Q: What chemical problem does this site pose for a binder?

A: The target is an HPt domain-containing protein from the yeast Kwoniella. HPt domains are known for passing phosphate groups along signalling relays. The site is mixed: a greasy strip shared between helices, with polar and acidic residues around it. A binder must bury oily side chains in the strip and still satisfy the charged, water-loving rim. Every structure and binding effect below is a computed prediction; nothing here has been measured.

Target sequence: MSDTRDQKSLSTSPAKKVDDKPAASSSSAAAASEASETKQDPVVADVKKDDEKPELEEDVIDMETFQQIMDMDEEDEGEDEDGEKHAFSKGIVWGYFEQAEATFGDMEAAIVAEDLAKLSSLGHFLKGSSAALGIIKVQASCEKMQHYGNLRDEEAGVSLEAPEALKRIKDLLSACKKDYEVAKTWMENLYEEDN

Starting binder, 83 residues: QRRRRSRRRRRRRRQKLRKAFIKFFEAVFQYDDSREDDGDPDGSKEEIIERVIDEFEDELSEFLDGDEAERIARKFRRFLLRR

Co-folded model of the target and the binder:
């Protein structure tokens, strides 16, 4: 009784075949058009958004904030015995990496436990350190997680049911980890190339 | 010979600094939590900052001399006050 639905698609499946039997796509789609499109779009490279950095122009780091961290190196002479520049701020940054990655693990465990109060706490915790280093997208995600864990959507000004909050936190953590990796890679390059 | 030992000491000191920075960020979290409980952020902001900084400086003093620990704590105090 419930299966009468799969129905006529059996007999009508041949209607899926267009009367156009040829594989003409190979001739008309001549790869030349694809190659010319990529070449014909240098304009994409022209419209750089602002005077942003070369990494796809995303606002990943608040440089005013991060520069304050890096300025601490200039006042810290006794730390650089290996000739390593920026050793003090590098220590702060690597401490943050260690903290953030542990916190992401705790967030995953809290999601499995459906522990929204813990997720709010973890979000609040990582928000502070991300803000301190100017890691804008991670900071923003942590703030949302803090509020979702309290069953609030502060942007919309509404309350959330627990299943919806948990679903949003799950998606949010996934996106947050990607944003974190972009920021981490940028910082790793900064300290390993500049020293 | 001293260069190799010196390199290991600097690495261990950096690791202790990272640990201290993590604890500092934990304290900053508690500071923010106190400010958000009522929406009245003013009450004891400076007292909380001084307590967080004093605890941070004490931890740094376990492996840095007092002058260096105080200098680092002053950097972070200025940072907190600017937030």
């Amino acid at each position: 009784m419930s299966d009468t639905r799969d129905q006529k698609s059996l007999s009508t499946s041949p209607a899926k075949k267009v009367d156009d039997k040829p594989a003409a796509s190979s001739s008309s789609a001549a790869a030349a058009s694809e190659a010319s499109e990529t070449k014909q779009d240098p304009v994409v490279a022209d419209v750089k958004k602002d005077d942003e950095k070369p990494e796809l122009e995303e606002d990943v780091i608040d440089m005013e904030t991060f520069q304050q961290i890096m300025d601490m190196d200039e006042e810290d002479e006794g730390e650089d015995e290996d000739g390593e520049k920026h050793a003090f701020s590098k220590g702060i940054v690597w401490g943050y990496f260690e903290q953030a990655e542990a916190t992401f693990g705790d967030m995953e465990a809290a999601i499995v436990a459906e522990d929204l109060a813990k997720l709010s706490s973890l979000g609040h915790f990582l928000k502070g350190s991300s803000a301190a280093l100017g890691i804008i997208k991670v900071q923003a995600s942590c703030e949302k997680m803090q509020h979702y864990g309290n069953l609030r959507d502060e942007e919309a000004g509404v309350s959330l049911e627990a299943p919806e909050a948990l679903k949003r936190i799950k998606d949010l953590l996934s996106a947050c980890k990607k944003d974190y990796e972009v920021a981490k890679t940028w910082m790793e390059n900064l300290y390993e190339e500049d020293n | 010979q001293r260069r190799r030992r010196s390199r290991r000491r600097r690495r261990r000191r950096r690791q202790k600094l990272r640990k201290a920075f993590i604890k500092f960020f934990e304290a900053v979290f508690q500071y923010d939590d106190s400010r958000e409980d009522d929406g009245d952020p003013d009450g004891s902001k400076e007292e909380i900052i001084e307590r967080v900084i004093d605890e941070f400086e004490d931890e740094l003093s376990e492996f840095l001399d007092g002058d260096e620990a105080e200098r680092i704590a002053r950097k972070f105090r200025r940072f907190l006050l600017r937030r």

Q: How does the starting binder meet that surface?

A: It uses two of its helices. On helix 1, F21 and F25 reach the target's F88, I92 and S129, I22 sits against G95 and E98, and R10 and R14 pair with the acidic stretch E81 to E84. On helix 3, I72, K75, F76 and F79 cover F88, M72, I69 and A132. This design is the first parent; a step replaces it only by ranking higher.

Q: What happens with I22S on helix 1 plus F79L and R82Q on helix 3?

A: This step ranks lower, so the parent stays. In the parent, I22 touches the target's G95 and E98, F79 fills a pocket of I69, M72 and A132, and R82 only grazes Q68. The new complex is not modelled with enough confidence to read its contacts. One plausible reason is that serine and leucine both offer less bulk than the residues they replace, but the three swaps cannot be separated.

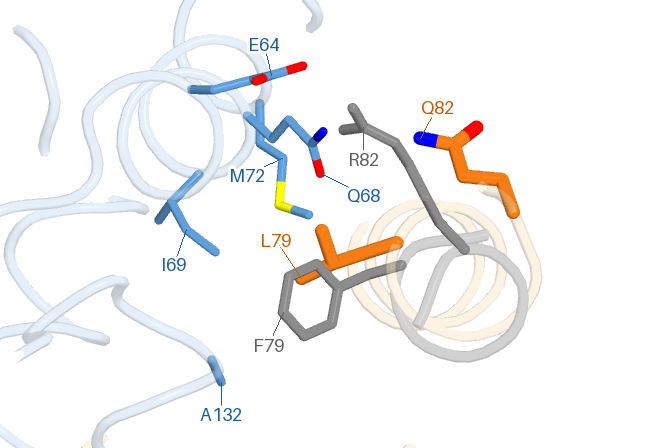
Close-up of F79L and R82Q, old side chains gray, new ones orange and target residues E64, Q68, I69, M72 and A132 blue. Here and below, any dashes link polar atoms that lie close in one sampled model; some don't hold up in repeat predictions, and the text doesn't count them.

Q: And R10K on helix 1, with F76Q and R82L on helix 3?

A: A predicted loss, and the parent is kept. R10 forms salt bridges with the target's E81 and D82, while F76 lies against M72, F88 and I92. The model gives no trustworthy placement for the new version. Lysine keeps the positive charge at 10, so the likelier trouble is polar glutamine facing an oily patch, though the trio does not isolate it.

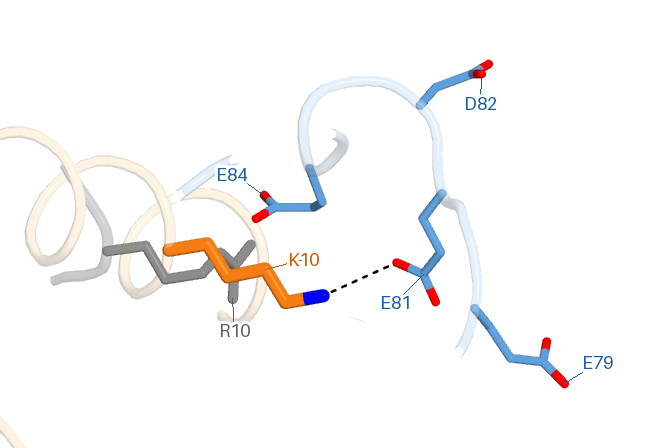
Close-up of R10K with target residues E79, E81, D82 and E84.

Q: What does the trio F25G, I72T and R82L do?

A: It ranks about level with the parent, which remains in place. F25 on helix 1 touches the target's I92 and S129; glycine leaves only faint contact with F125 and S129. On helix 3, T72 still meets F88 as I72 does, and L82 rests on Q68. The binder also shifts, and L17 picks up F88 and G91 while F21 loses F88. Those new contacts may offset the missing ring, but the contacts do not settle it.

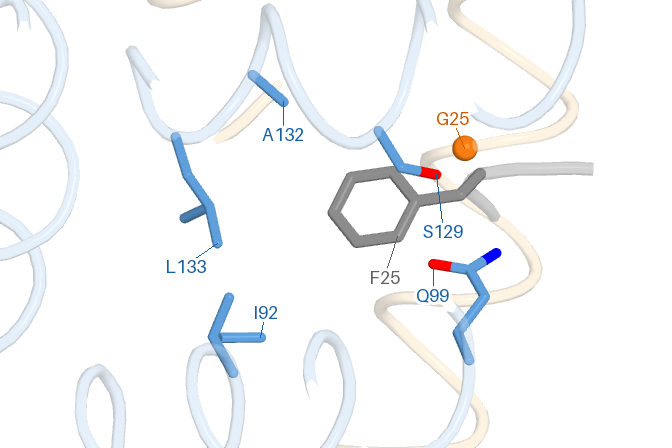
Close-up of F25G with target residues I92, Q99, S129, A132 and L133.

Q: What about S6R and L17I on helix 1, joined by R71Q on helix 3?

A: No real change is predicted, and the parent carries on. S6 hydrogen-bonds to the target's E81, whereas R6 holds nothing steadily, even though its charge suits an acidic neighbour. Positions 17 and 71 have no lasting target contact before or after. As the pose moves, R78 gains a salt bridge with E75 and F25 gains Y96, while R10 loses E81 and D33 loses H124. Gains and losses may roughly cancel.

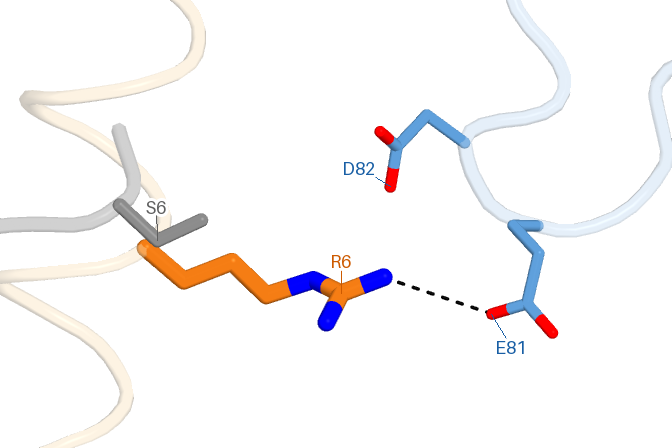
Close-up of S6R near target residues E81 and D82, with the old binder laid onto the new pose.

Q: How does I22Q on helix 1 fare alongside E36N in a loop and F56L on helix 2?

A: The modelled interface improves, so all three swaps enter the parent. I22 had leaned on the target's G95 and E98; Q22 instead hydrogen-bonds to Q99. Positions 36 and 56 touch nothing on the target in either version. The pose shifts too, bringing F25 to Y96 and R78 to E75, at the cost of R10's contact with E81 and R14's salt bridge with E84. A polar side chain plausibly suits this polar edge better than isoleucine, but the gain belongs to the trio.

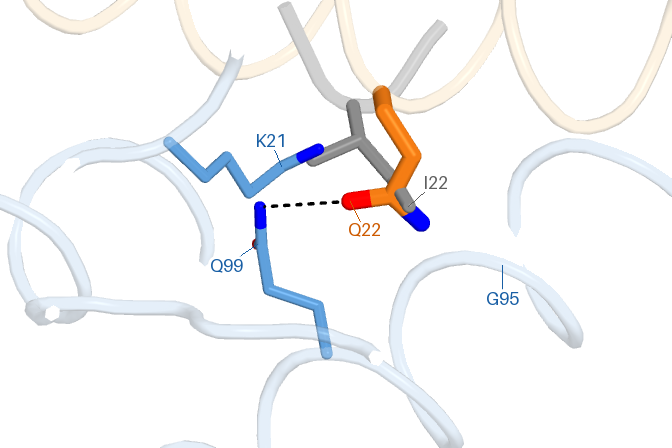
Close-up of I22Q near target residues K21, G95 and Q99, with the old binder laid onto the new pose.

Q: From this new parent, what follows E26I on helix 1 with R71K and F76M on helix 3?

A: The step ranks lower and is dropped. I26 trades the target's F125 for Q99. R71 has a salt bridge with D76 in this parent, but K71 only brushes that residue. M76 reaches F88 and I92 yet gives up M72. Methionine is oily but lacks phenylalanine's flat ring, which may matter here; the other two swaps could equally be to blame.

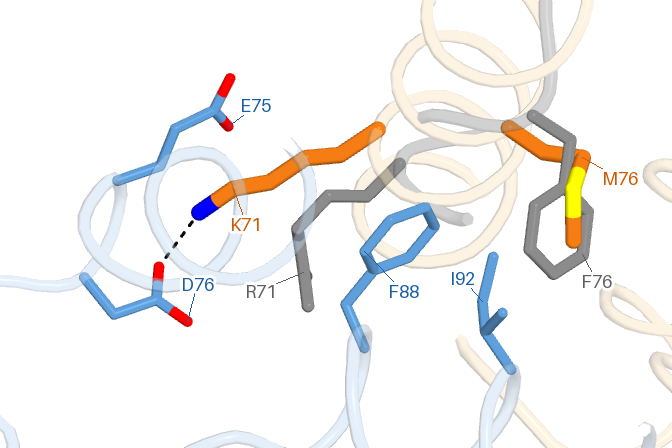
Close-up of F76M and R71K near target residues E75, D76, F88 and I92, with the old binder laid onto the new pose.

Q: What do F24L on helix 1, D42P in a loop and E59Y on helix 2 do together?

A: They bring a large predicted loss, and the parent is unchanged. F24 rests against the target's I92, while L24 makes no steady contact. Positions 42 and 59 are away from the target throughout. The shifted pose also costs F25 its contacts with S129 and L133. Leucine's smaller, ringless side chain may fill the strip less well, although the distant swaps could also have affected the binder itself.

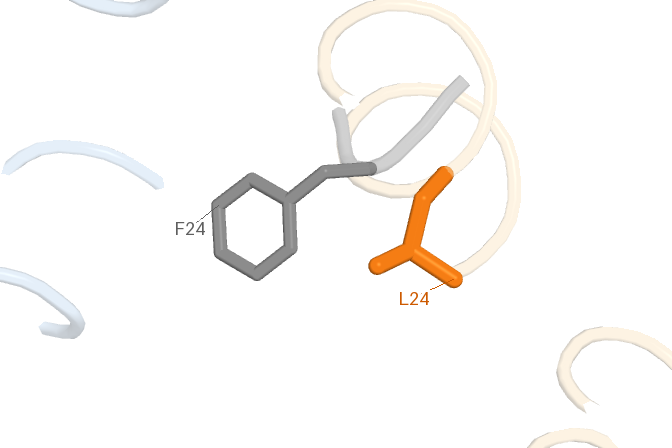
Close-up of F24L with the old binder laid onto the new pose; no target residue is close enough to be drawn.

Q: Does R51Y, a single swap on helix 2, matter?

A: Hardly: the design ranks about even, and the parent is retained. Neither R51 nor Y51 has a steady target contact. The pose moves a little and K75 loses its touch on the target's D76. A position this detached from the interface would be expected to have little direct say in binding.

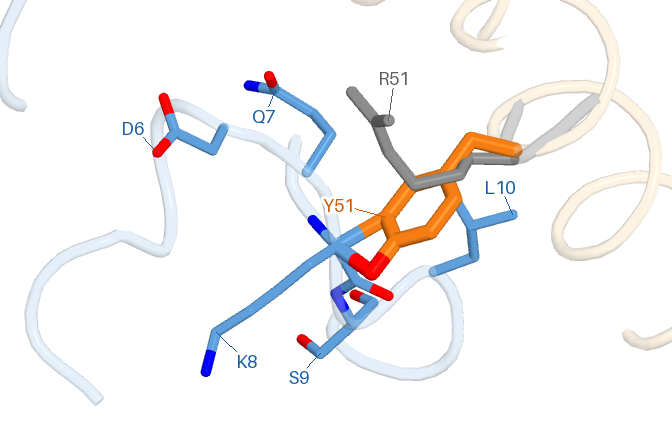
Close-up of R51Y near target residues D6, Q7, K8, S9 and L10, with the old binder laid onto the new pose.

Q: What changes with F21Y alone, on helix 1?

A: It ranks higher, and Y21 joins the parent. The new ring covers the same target residues as the old one: F88, G91 and I92. The only listed difference is that K75 no longer meets D76. Tyrosine keeps the aromatic face and adds a polar hydroxyl, which may suit a site that is part oily and part wet, but the contacts do not show where the gain arises.

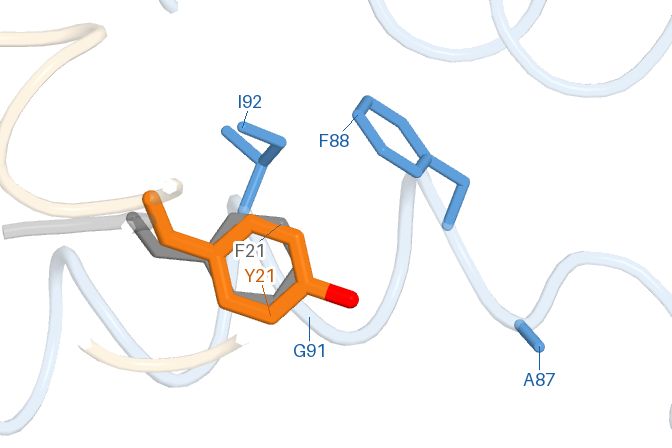
Close-up of F21Y with target residues A87, F88, G91 and I92.

Q: F25G appeared earlier in a trio; what does it do by itself in this parent?

A: This time the predicted loss is large, and F25 stays. Here F25 touches five target residues: I92, Y96, Q99, S129 and L133. G25 keeps only a trace of S129. The pose slides, L17 gains F88 and G91, and Y21 loses both. Glycine has no side chain to fill the space, a simple reason for the drop. The earlier trio held level in a parent where F25 made fewer contacts, so the penalty seems to depend on context.

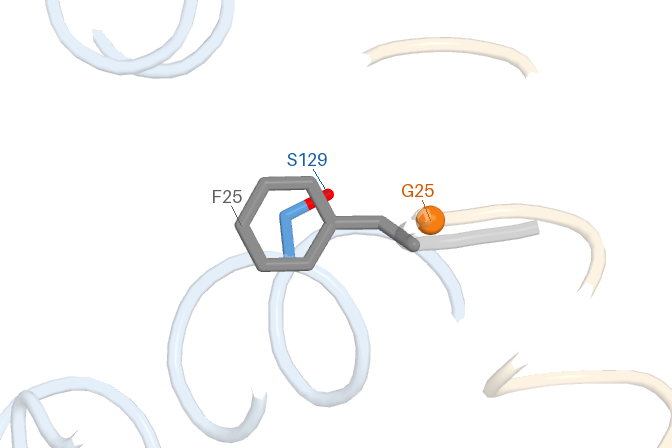
Close-up of F25G near target residue S129, with the old binder laid onto the new pose.

Q: What is the effect of E26A on helix 1, E59R on helix 2 and I72T on helix 3?

A: The modelled interface deteriorates badly, and the parent stands. Positions 26 and 59 have no steady target contact before or after, and T72 still meets the target's F88 just as I72 does. Elsewhere F25 loses Q99, F79 loses A132 and R71 loses D76. Threonine is more polar than isoleucine, a possible weakness against F88, but this step alone cannot assign the loss.

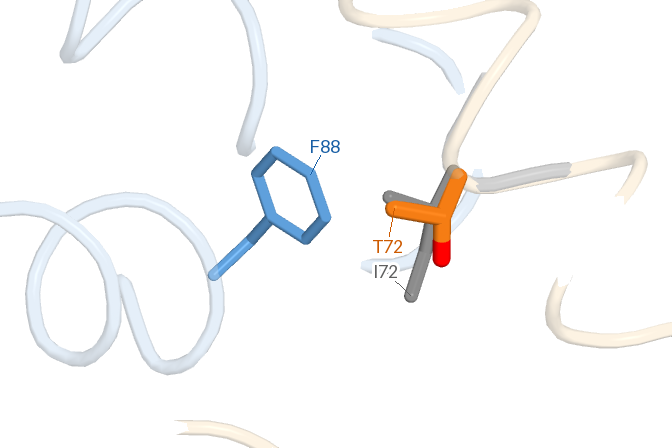
Close-up of I72T near target residue F88, with the old binder laid onto the new pose.

Q: And I72T with nothing else changed?

A: It ranks far lower on its own, so I72 is kept. Both side chains touch the target's F88, and the one listed loss is R71's contact with D76. That is little to account for so large a drop. Threonine's poorer oily surface is a fair guess, though the first trio containing this swap ranked level with its own parent.

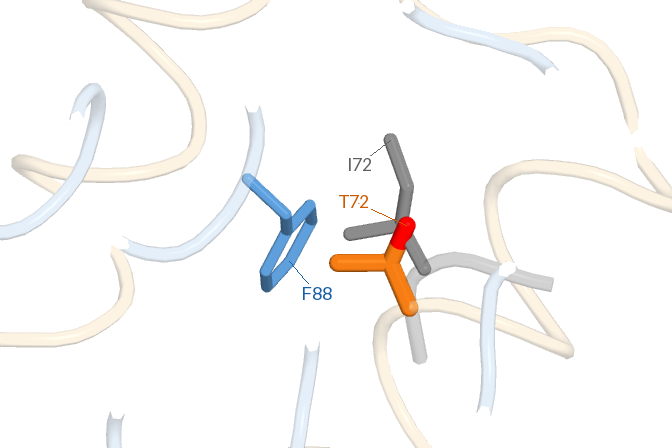
Close-up of I72T with target residue F88.

Q: If position 21 takes leucine, Y21L, what then?

A: The predicted loss is large, and Y21 remains in the parent. L21 still reaches the target's G91 and I92 but drops F88. The pose shifts, and both F25 and F76 lose I92, while L17 gains G91. Phenylalanine and tyrosine both hold F88 here, so an aromatic ring appears to be what leucine fails to supply.

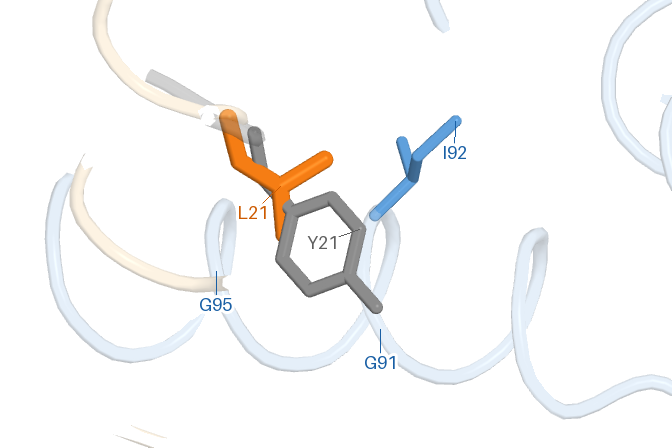
Close-up of Y21L near target residues G91, I92 and G95, with the old binder laid onto the new pose.

Q: What comes of R71F, F76Y and R82W, all on helix 3?

A: A predicted gain, and the three swaps pass into the parent. F71 touches nothing steadily, giving up R71's salt bridge with the target's D76. Y76 keeps all of F76's partners: M72, F88 and I92. W82 extends from Q68 to E64 and T65 as well. F24 also gains A132, while R78 loses E75. Tryptophan's larger surface is a likely contributor, but no single swap can claim the result.

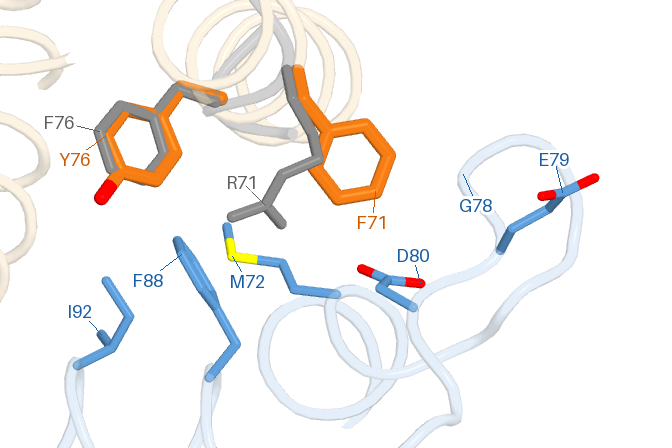
Close-up of F76Y and R71F near target residues M72, G78, E79, D80, F88 and I92, with the old binder laid onto the new pose.

Q: Does D65P, in a loop, alter anything?

A: Next to nothing: it ranks about the same, and D65 is kept. Neither residue touches the target, and no other contact changes. Proline restricts the backbone, but a loop can often accept that.

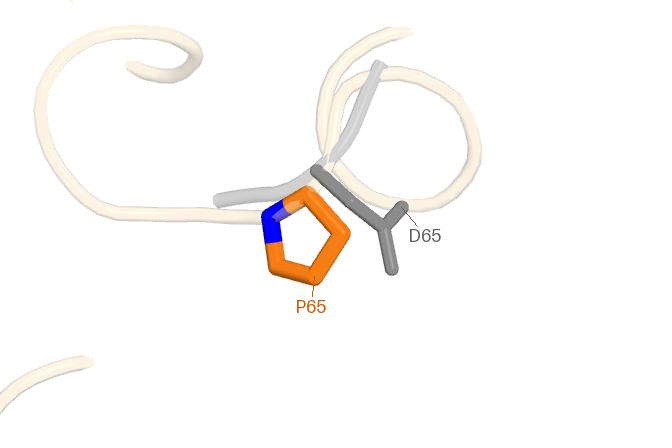
Close-up of D65P; no target residue is close enough to be drawn.

Q: What do E26A on helix 1 and D67G and F71R on helix 3 bring?

A: A steep predicted drop, leaving the parent as it was. A26 gains the target's F125, and R71 comes only faintly near D76. Q22 exchanges its hydrogen bonds to Q99 and the backbone of G95 for one to E98, and F24 loses M72. Glycine tends to loosen a helix, so D67G may contribute, but the trio hides each share.

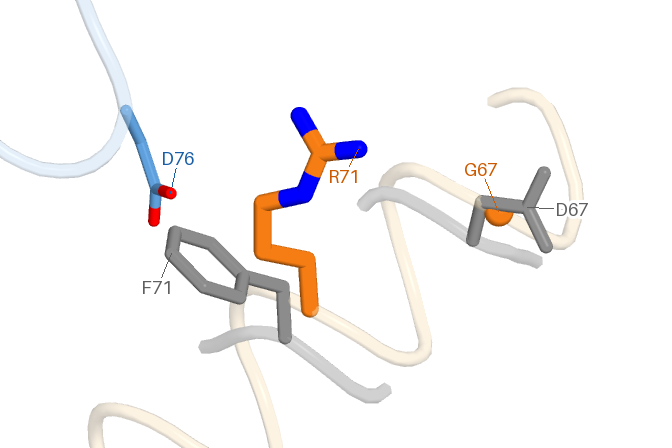
Close-up of F71R and D67G near target residue D76, with the old binder laid onto the new pose.

Q: Last, what follows Q22P and F25G on helix 1 with W82L on helix 3?

A: The step ranks far lower, and the parent survives. P22 loses both hydrogen bonds, to Q99 and to the backbone of G95. G25 gives up firm contact with I92, Y96 and L133, and L82 keeps only a light touch on Q68, without E64 or T65. Proline usually disturbs a helix, and the other two swaps remove bulk, so several causes may overlap.

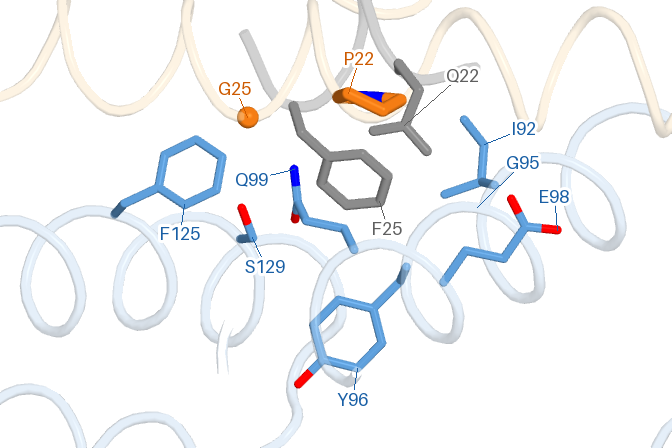
Close-up of F25G and Q22P with target residues I92, G95, Y96, E98, Q99, F125 and S129.

Q: Which design stands best at the end?

A: The last parent, carrying F21Y, I22Q, E36N, F56L, R71F, F76Y and R82W. It ranks far higher than the starting binder, with a confidently modelled interface.

Final sequence: QRRRRSRRRRRRRRQKLRKAYQKFFEAVFQYDDSRNDDGDPDGSKEEIIERVIDELEDELSEFLDGDEAEFIARKYRRFLLWR

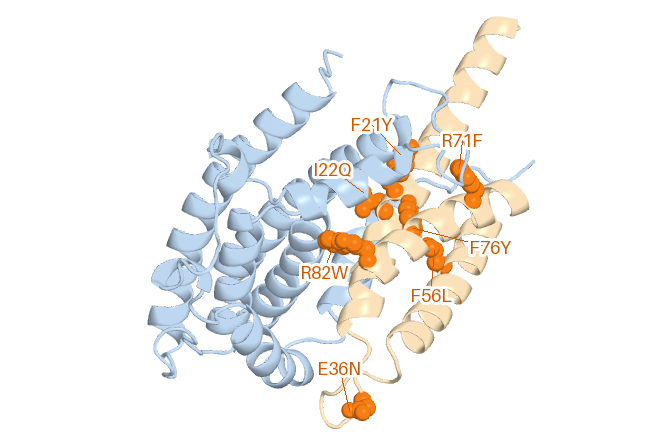
The whole final complex, target pale blue and binder pale orange, with side chains that differ from the start shown as orange spheres.

Q: What, then, does this target want from a binder?

A: The predictions favor aromatic side chains along helix 1. Position 21 is clearest: tyrosine ranks above phenylalanine, and leucine falls far behind. F25 is worth keeping in the later parent, and F24 probably is too, though its leucine swap came in a trio. Position 22 seems to suit a polar side chain that can hydrogen-bond near G95 and Q99; glutamine arrived with two other swaps.

On helix 3, isoleucine at 72 is favored over threonine against F88, despite one level result in a trio. Position 76 appears to want a ring, tyrosine or phenylalanine, against M72, F88 and I92. F79 and W82 look valuable for their bulk, but no step isolates either. K75, never changed, hydrogen-bonds to the backbone of M72.

What to avoid is shrinking these contact residues or placing proline within helix 1. Charge pairing with the acidic stretch looks less decisive, since the design improved even as some salt bridges disappeared. Positions 51 and 65, away from the interface, tolerated the single swaps tried there.